User: The target is a tetratricopeptide repeat protein from Streptococcus, possibly one domain of it: MKLIEVFELVENHPDLKPYVEKILKKHKKTNCSYLESLNHLAYLLYLYGQKELAKKLLDILLQIPFEGDYNSWTFVESSIVLLAYMEKQTENQVSIYQNLLLSPLDSGEESTRKIRRRVHQRFLNGDTLEQKLAKIEQASTLTSEIEWRLLYLADLLKLQLFSAESTLDEADIQSKIEEQIERLQSFIKEQGMYVLFPFRV

The starting design is a 75-residue minibinder: GLTEEEREALRLAREAREAIERARETGDVDPAYHALYDVNFHVYDNAAAFSLDNLKAAVEEVAEFSRQVRELEDQ

Structure prediction before any mutation:
Amino acid sequence: MKLIEVFELVENHPDLKPYVEKILKKHKKTNCSYLESLNHLAYLLYLYGQKELAKKLLDILLQIPFEGDYNSWTFVESSIVLLAYMEKQTENQVSIYQNLLLSPLDSGEESTRKIRRRVHQRFLNGDTLEQKLAKIEQASTLTSEIEWRLLYLADLLKLQLFSAESTLDEADIQSKIEEQIERLQSFIKEQGMYVLFPFRV
Amino acid sequence: GLTEEEREALRLAREAREAIERARETGDVDPAYHALYDVNFHVYDNAAAFSLDNLKAAVEEVAEFSRQVRELEDQ
Repeated sequence: MKLIEVFELVENHPDLKPYVEKILKKHKKTNCSYLESLNHLAYLLYLYGQKELAKKLLDILLQIPFEGDYNSWTFVESSIVLLAYMEKQTENQVSIYQNLLLSPLDSGEESTRKIRRRVHQRFLNGDTLEQKLAKIEQASTLTSEIEWRLLYLADLLKLQLFSAESTLDEADIQSKIEEQIERLQSFIKEQGMYVLFPFRV
Repeated sequence: GLTEEEREALRLAREAREAIERARETGDVDPAYHALYDVNFHVYDNAAAFSLDNLKAAVEEVAEFSRQVRELEDQ
């Protein structure tokens, strides 16, 4: 499915239409703001219950070339973990994350290991997984901005992906993910997404 | 005094203001987006090291930078 076909399907969702129209006017940009917009749309589609459309958009997004810059990787990482979460994880969550990092943008086993290590180190920034969970929970209580709430959800998905390397209780992380999804769904329903969600394409 | 994280946020905010001003002159918004993301992710990742007042001010300033960069991109 081409990106245009995905956007045509989404345009029939009134809350998403202005957002999709802005992306379509500026499509084919491969900079960080374009990846951010596509990532946010995929999360919104998922939150609206459009799981198949979200998955298709994420598959397309992960094939878009980019410069490999730090900030663009934030949105690529967020896309990978949502895709892995939607594909109903097996017992090999680390393998799923590795496989998704073998996208056409970064070929070769050595490149994949370097990227995975960089993502893990960037995310933790010197913290243990337990320390990182505590920090992002504290941060999530200090703001209501939708971008930060999506980042928090993505960070919970990253924590779940790496939880086998720690003493973190996986059931507790899953419960936090489900709670955050419900909070986001309620927020979007009450506030109307087009009014509150910045459009950066 | 300010924490190290709070001082770094002030430095990144100054760089974002300068990058936005330069984007107005050049029409190239990419450096402004990079500066915006740098301050935004620094504040998000280090929110626990901010006083509540300083965090609120930082979040408001990041929101203002975001608005400015979006306006430049839409032009």

Where does it sit?

Model: Mainly against target helices. On binder helix 2, Tyr37 and Phe41 lie around target Phe75, while Asn40, Val43 and Tyr44 meet target Trp148. The following loop and helix 3 add further contacts. The structures and every rise or fall in binding are computational predictions, unconfirmed by measurement.

User: What does Y44S do?

Model: Binder Tyr44 rests against target Trp148 and Leu151 and hydrogen-bonds to Asp155. With serine, computed binding goes down. No reliable pose emerges, but serine is probably too short to replace either the ring or its hydroxyl.

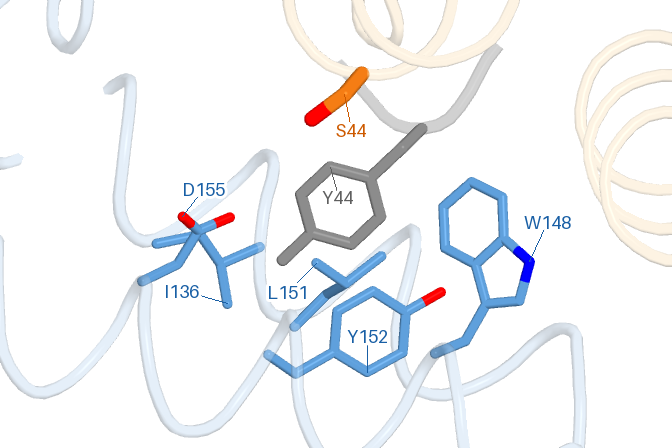
Y44S near target Trp148, Leu151 and Asp155, with the old side chain gray, the new one orange and target residues blue. Here and below, any dashes link polar atoms that lie close in one sampled model; the description keeps to bonds found in a majority of the models.

User: And H34L with Y37L?

Model: On helix 2, His34 has a backbone hydrogen bond with target Asn71. Binder Tyr37 touches target Cys32, Asn71 and Phe75 and hydrogen-bonds to Glu36. Computed binding goes down sharply, and the variant cannot be placed with confidence. Losing tyrosine's ring and hydroxyl is a plausible cause, though the changes are not separated.

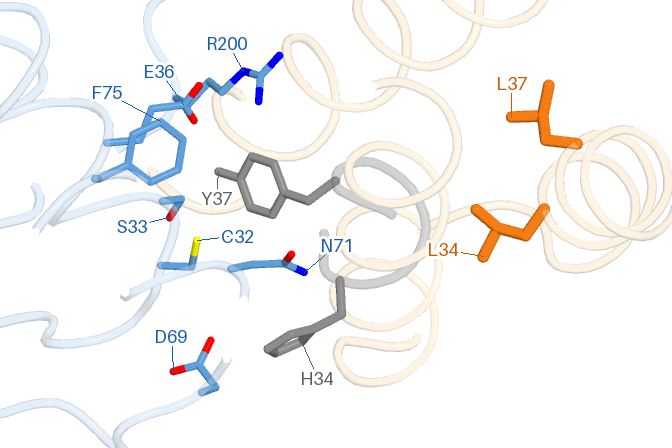
H34L and Y37L laid onto the earlier pose, near target Glu36, Asn71 and Phe75.

User: What about A47P with E73D?

Model: Ala47, in the binder's loop, touches target Ala139. Glu73, on helix 3, hydrogen-bonds to target Ser33 and touches Val201. Computed binding goes up, making this the best design so far. In a shifted pose, Pro47 meets target Lys135 and Gln138, while binder Asp73 and Arg70 form salt bridges with target Lys26 and Glu36, respectively. A stiffer loop or the new charge pairs could be responsible.

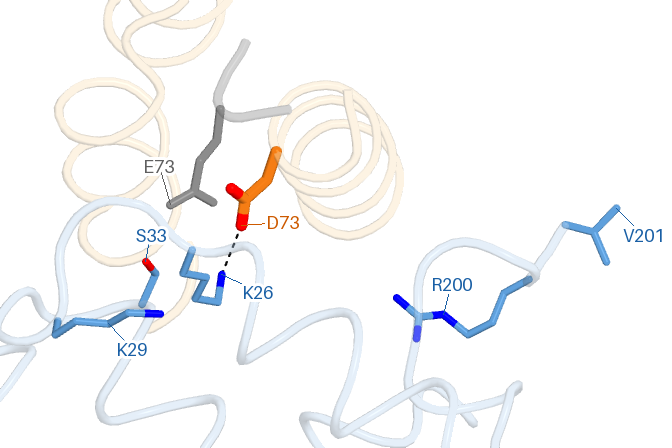
E73D near target Lys26, Ser33 and Val201.

User: What happens on adding E71W?

Model: Glu71, on helix 3, has no consistent contact with the target. The change sends computed binding up and is carried forward. Tryptophan finds no steady partner in this model either, so the contacts do not explain the gain.

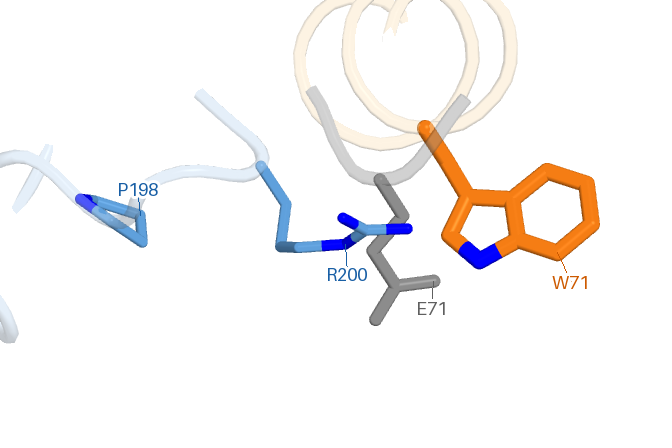
E71W near target Pro198 and Arg200.

User: How does Y44E fare?

Model: Binder Tyr44 now touches target Lys132, Trp148 and Leu151, and hydrogen-bonds to Asp155 and the Tyr152 backbone. Computed binding goes far down, with no dependable pose. Glutamate removes the ring and would probably put a negative charge beside target Asp155.

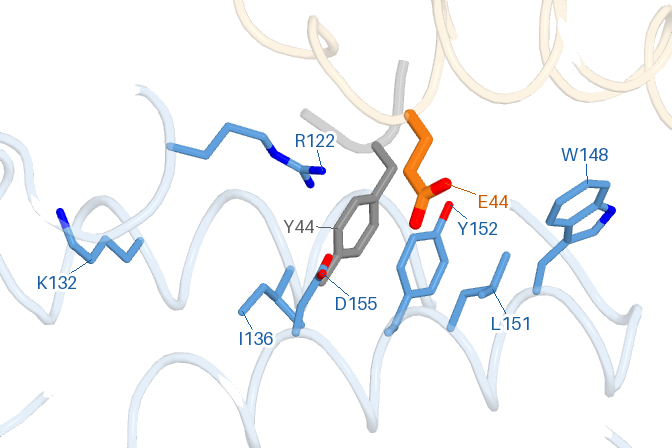
Y44E near target Lys132, Trp148 and Asp155.

User: And L36Y with V59R?

Model: Leu36, on helix 2, has no stable target contact, while Val59, on helix 3, touches target Ser140 and Trp148. Computed binding goes up, and both changes join the best design so far. Tyr36 only grazes target Glu147, Arg59 lies against target Trp148, and binder Tyr44 gains packing with target Ile136 and Asp155. Arginine may suit an aromatic neighbor in an acidic region, but this variant cannot divide the credit.

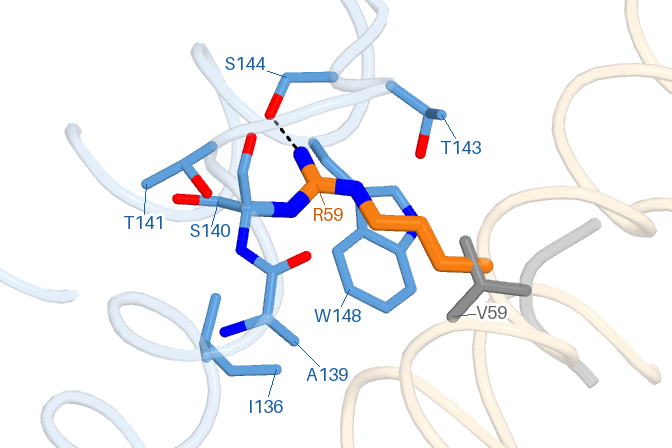
V59R near target Ser140 and Trp148.

User: What does N40F do?

Model: Asn40, on helix 2, hydrogen-bonds to target Trp148. Phenylalanine takes computed binding down steeply. Its ring meets target Glu147, Trp148 and Leu151, but the hydrogen bond disappears, the pose moves, and binder Pro47 loses its packing against target Lys132 and Lys135. The position seems to need something small and polar.

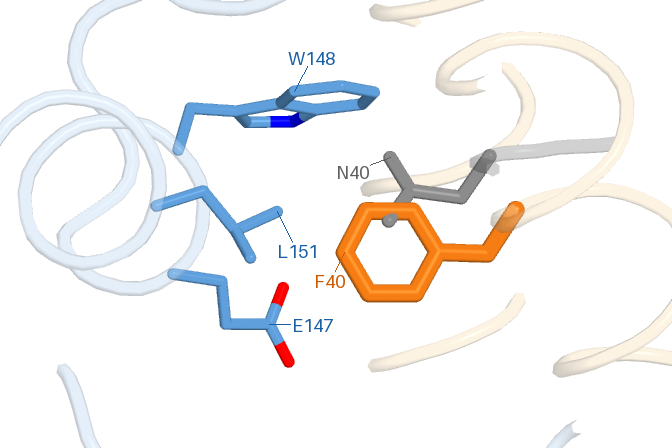
N40F near target Glu147, Trp148 and Leu151.

User: What about D45E?

Model: Asp45, on helix 2, forms salt bridges with target Arg122 and Lys132 and a hydrogen bond with Tyr70. Computed binding goes down by a large margin. Glutamate keeps target Tyr70 and Arg122 and adds a backbone hydrogen bond with Asn125, but loses Lys132. Binder Arg67 also loses its bridge to target Glu145. The charge is unchanged, so the extra length probably spoils the geometry.

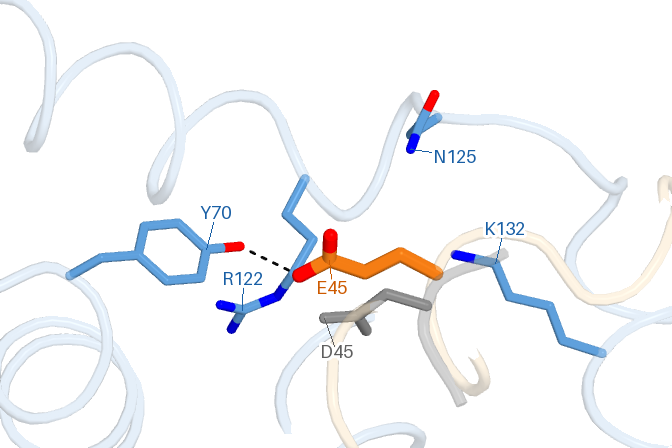
D45E near target Tyr70, Arg122, Asn125 and Lys132.

User: And N40F together with Y44V?

Model: Both original residues engage target Trp148, and binder Tyr44 also reaches target Ile136 and Asp155. The pair brings computed binding far down. Both replacements touch target Trp148 and Leu151, and Val44 has a backbone hydrogen bond with target Arg122, but the bonds to Trp148 and Asp155 vanish. Hydrophobic contact apparently cannot substitute for them.

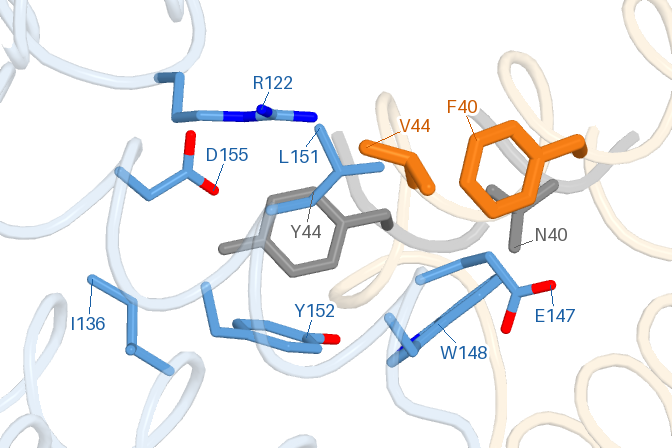
N40F and Y44V near target Trp148, Leu151 and Asp155.

User: How does R59L fare?

Model: Binder Arg59 leans on target Trp148. With leucine, computed binding goes down. Leucine still touches target Trp148 and adds Leu142, while binder Pro47 loses target Lys132. This suggests that arginine's charge or reach contributes beyond simple packing.

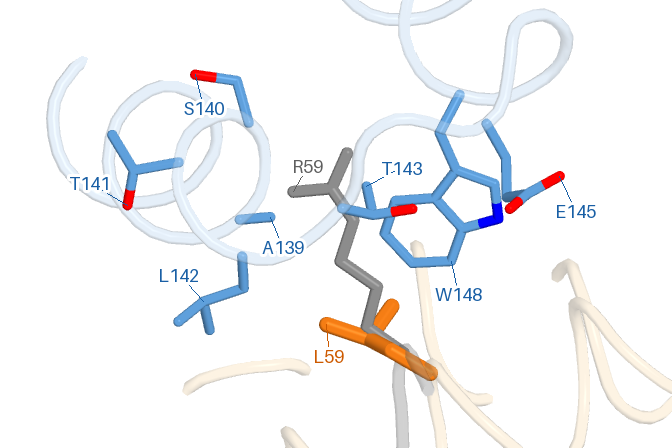
R59L near target Leu142, Glu145 and Trp148.

User: What about Y37H with W71E?

Model: Binder Tyr37 spans target Cys32, Ser33, Glu36, Asn71 and Phe75, and in the best design so far Trp71 touches target Phe199. Computed binding goes down. Histidine retains only the hydrogen bond to target Glu36 and contact with Phe75, and binder Glu71 has no regular partner. Both changes may cost something, since one shrinks a ring and the other reverses an earlier gain.

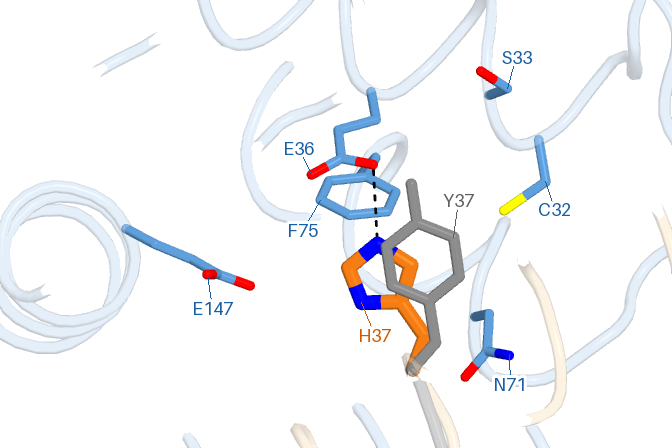
Y37H near target Cys32, Glu36 and Phe75.

User: And R59P?

Model: This replaces the arginine beside target Trp148, within binder helix 3. Computed binding goes down heavily, and no trustworthy pose remains. Proline lacks the backbone hydrogen a helix needs, so it likely distorts this one.

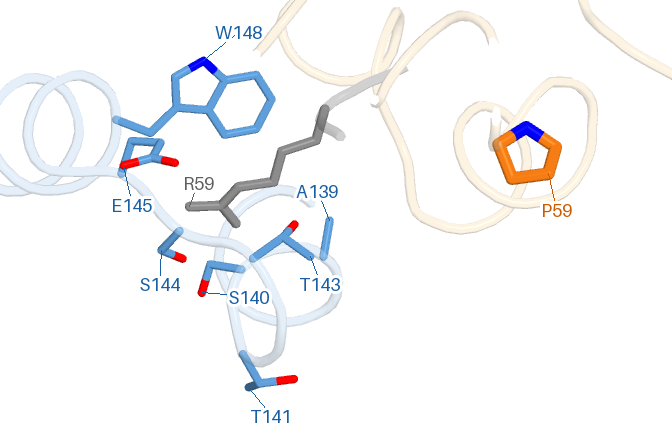
R59P laid onto the earlier pose, near target Glu145 and Trp148.

User: What does K56S with R59L do?

Model: On helix 3, Lys56 touches target Ala139, and Arg59 target Trp148. Computed binding probably goes down, though this is uncertain. Ser56 has no lasting contact, Leu59 meets target Ala139 and Trp148, and binder Ser66 loses its hydrogen bond to target Glu147. A decline would fit R59L alone, leaving the effect of K56S unclear.

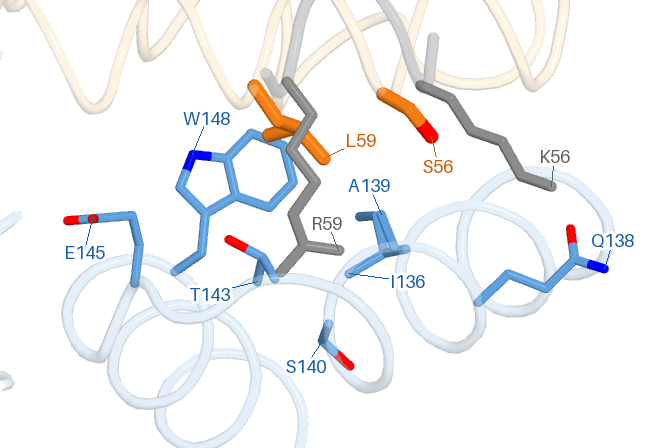
K56S and R59L near target Ala139 and Trp148.

User: And Y44Q with R59V?

Model: Both old side chains touch target Trp148, and the tyrosine hydrogen-bonds to target Asp155 and the Leu151 and Tyr152 backbones. Here computed binding goes a long way down. The binder repositions, with Gln44 only brushing target Lys132, Lys135, Leu151 and Asp155, and Val59 meeting target Thr143 and Trp148. Losing tyrosine likely matters, as in its other replacements, though valine may contribute.

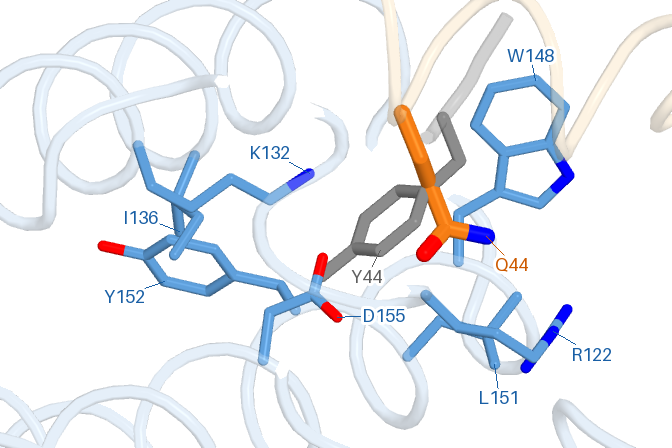
Y44Q near target Lys132, Leu151 and Asp155.

User: How about P47I with R59L?

Model: The loop's Pro47 sits against target Lys132, Lys135 and Ile136, with a backbone hydrogen bond to Lys135, while binder Arg59 touches target Trp148. Computed binding goes down. Ile47 keeps those neighbors and adds target Trp148, but loses the hydrogen bond. Leu59 meets target Ala139, Thr143 and Trp148. Losing arginine could suffice to explain the decline, so isoleucine's part is unresolved.

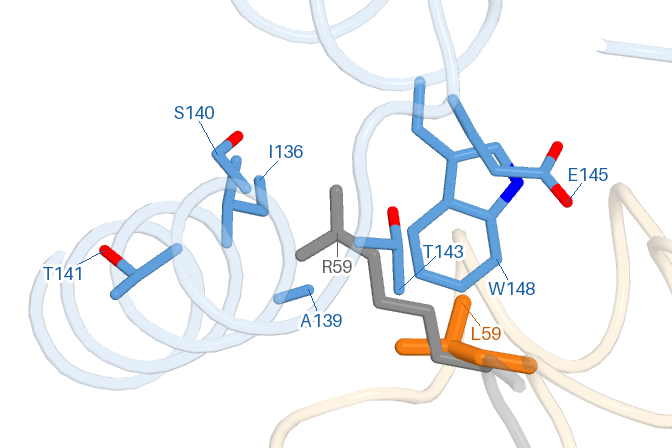
R59L near target Ala139, Thr143 and Trp148.

User: Which design is best overall?

Model: The one carrying L36Y, A47P, V59R, E71W and E73D, whose computed binding is far above the start's: GLTEEEREALRLAREAREAIERARETGDVDPAYHAYYDVNFHVYDNPAAFSLDNLKAAREEVAEFSRQVRWLDDQ

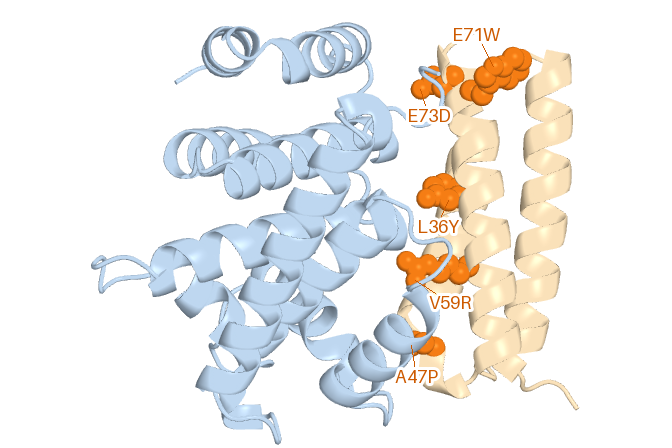
The final complex, with the target pale blue, the binder pale orange and side chains that differ from the start as orange spheres.

User: What does this target want from a binder?

Model: The predictions favor aromatic rings and precisely placed polar groups on helix 2. That means Tyr37 by target Glu36 and Phe75, Tyr44 between target Trp148 and Asp155, a small polar Asn40 bonding to target Trp148, and a short acidic Asp45 bridging target Arg122 and Lys132. Binder Phe41 also lies in this core, though no variant tests it.

Around that core, they favor arginine at binder position 59 and tryptophan at 71. Pro47 and Asp73 are supported as a pair, and Tyr36 only alongside Arg59. They disfavor shrinking the core tyrosines, putting a bulky ring at 40, lengthening the acid at 45, and placing leucine or especially proline at 59.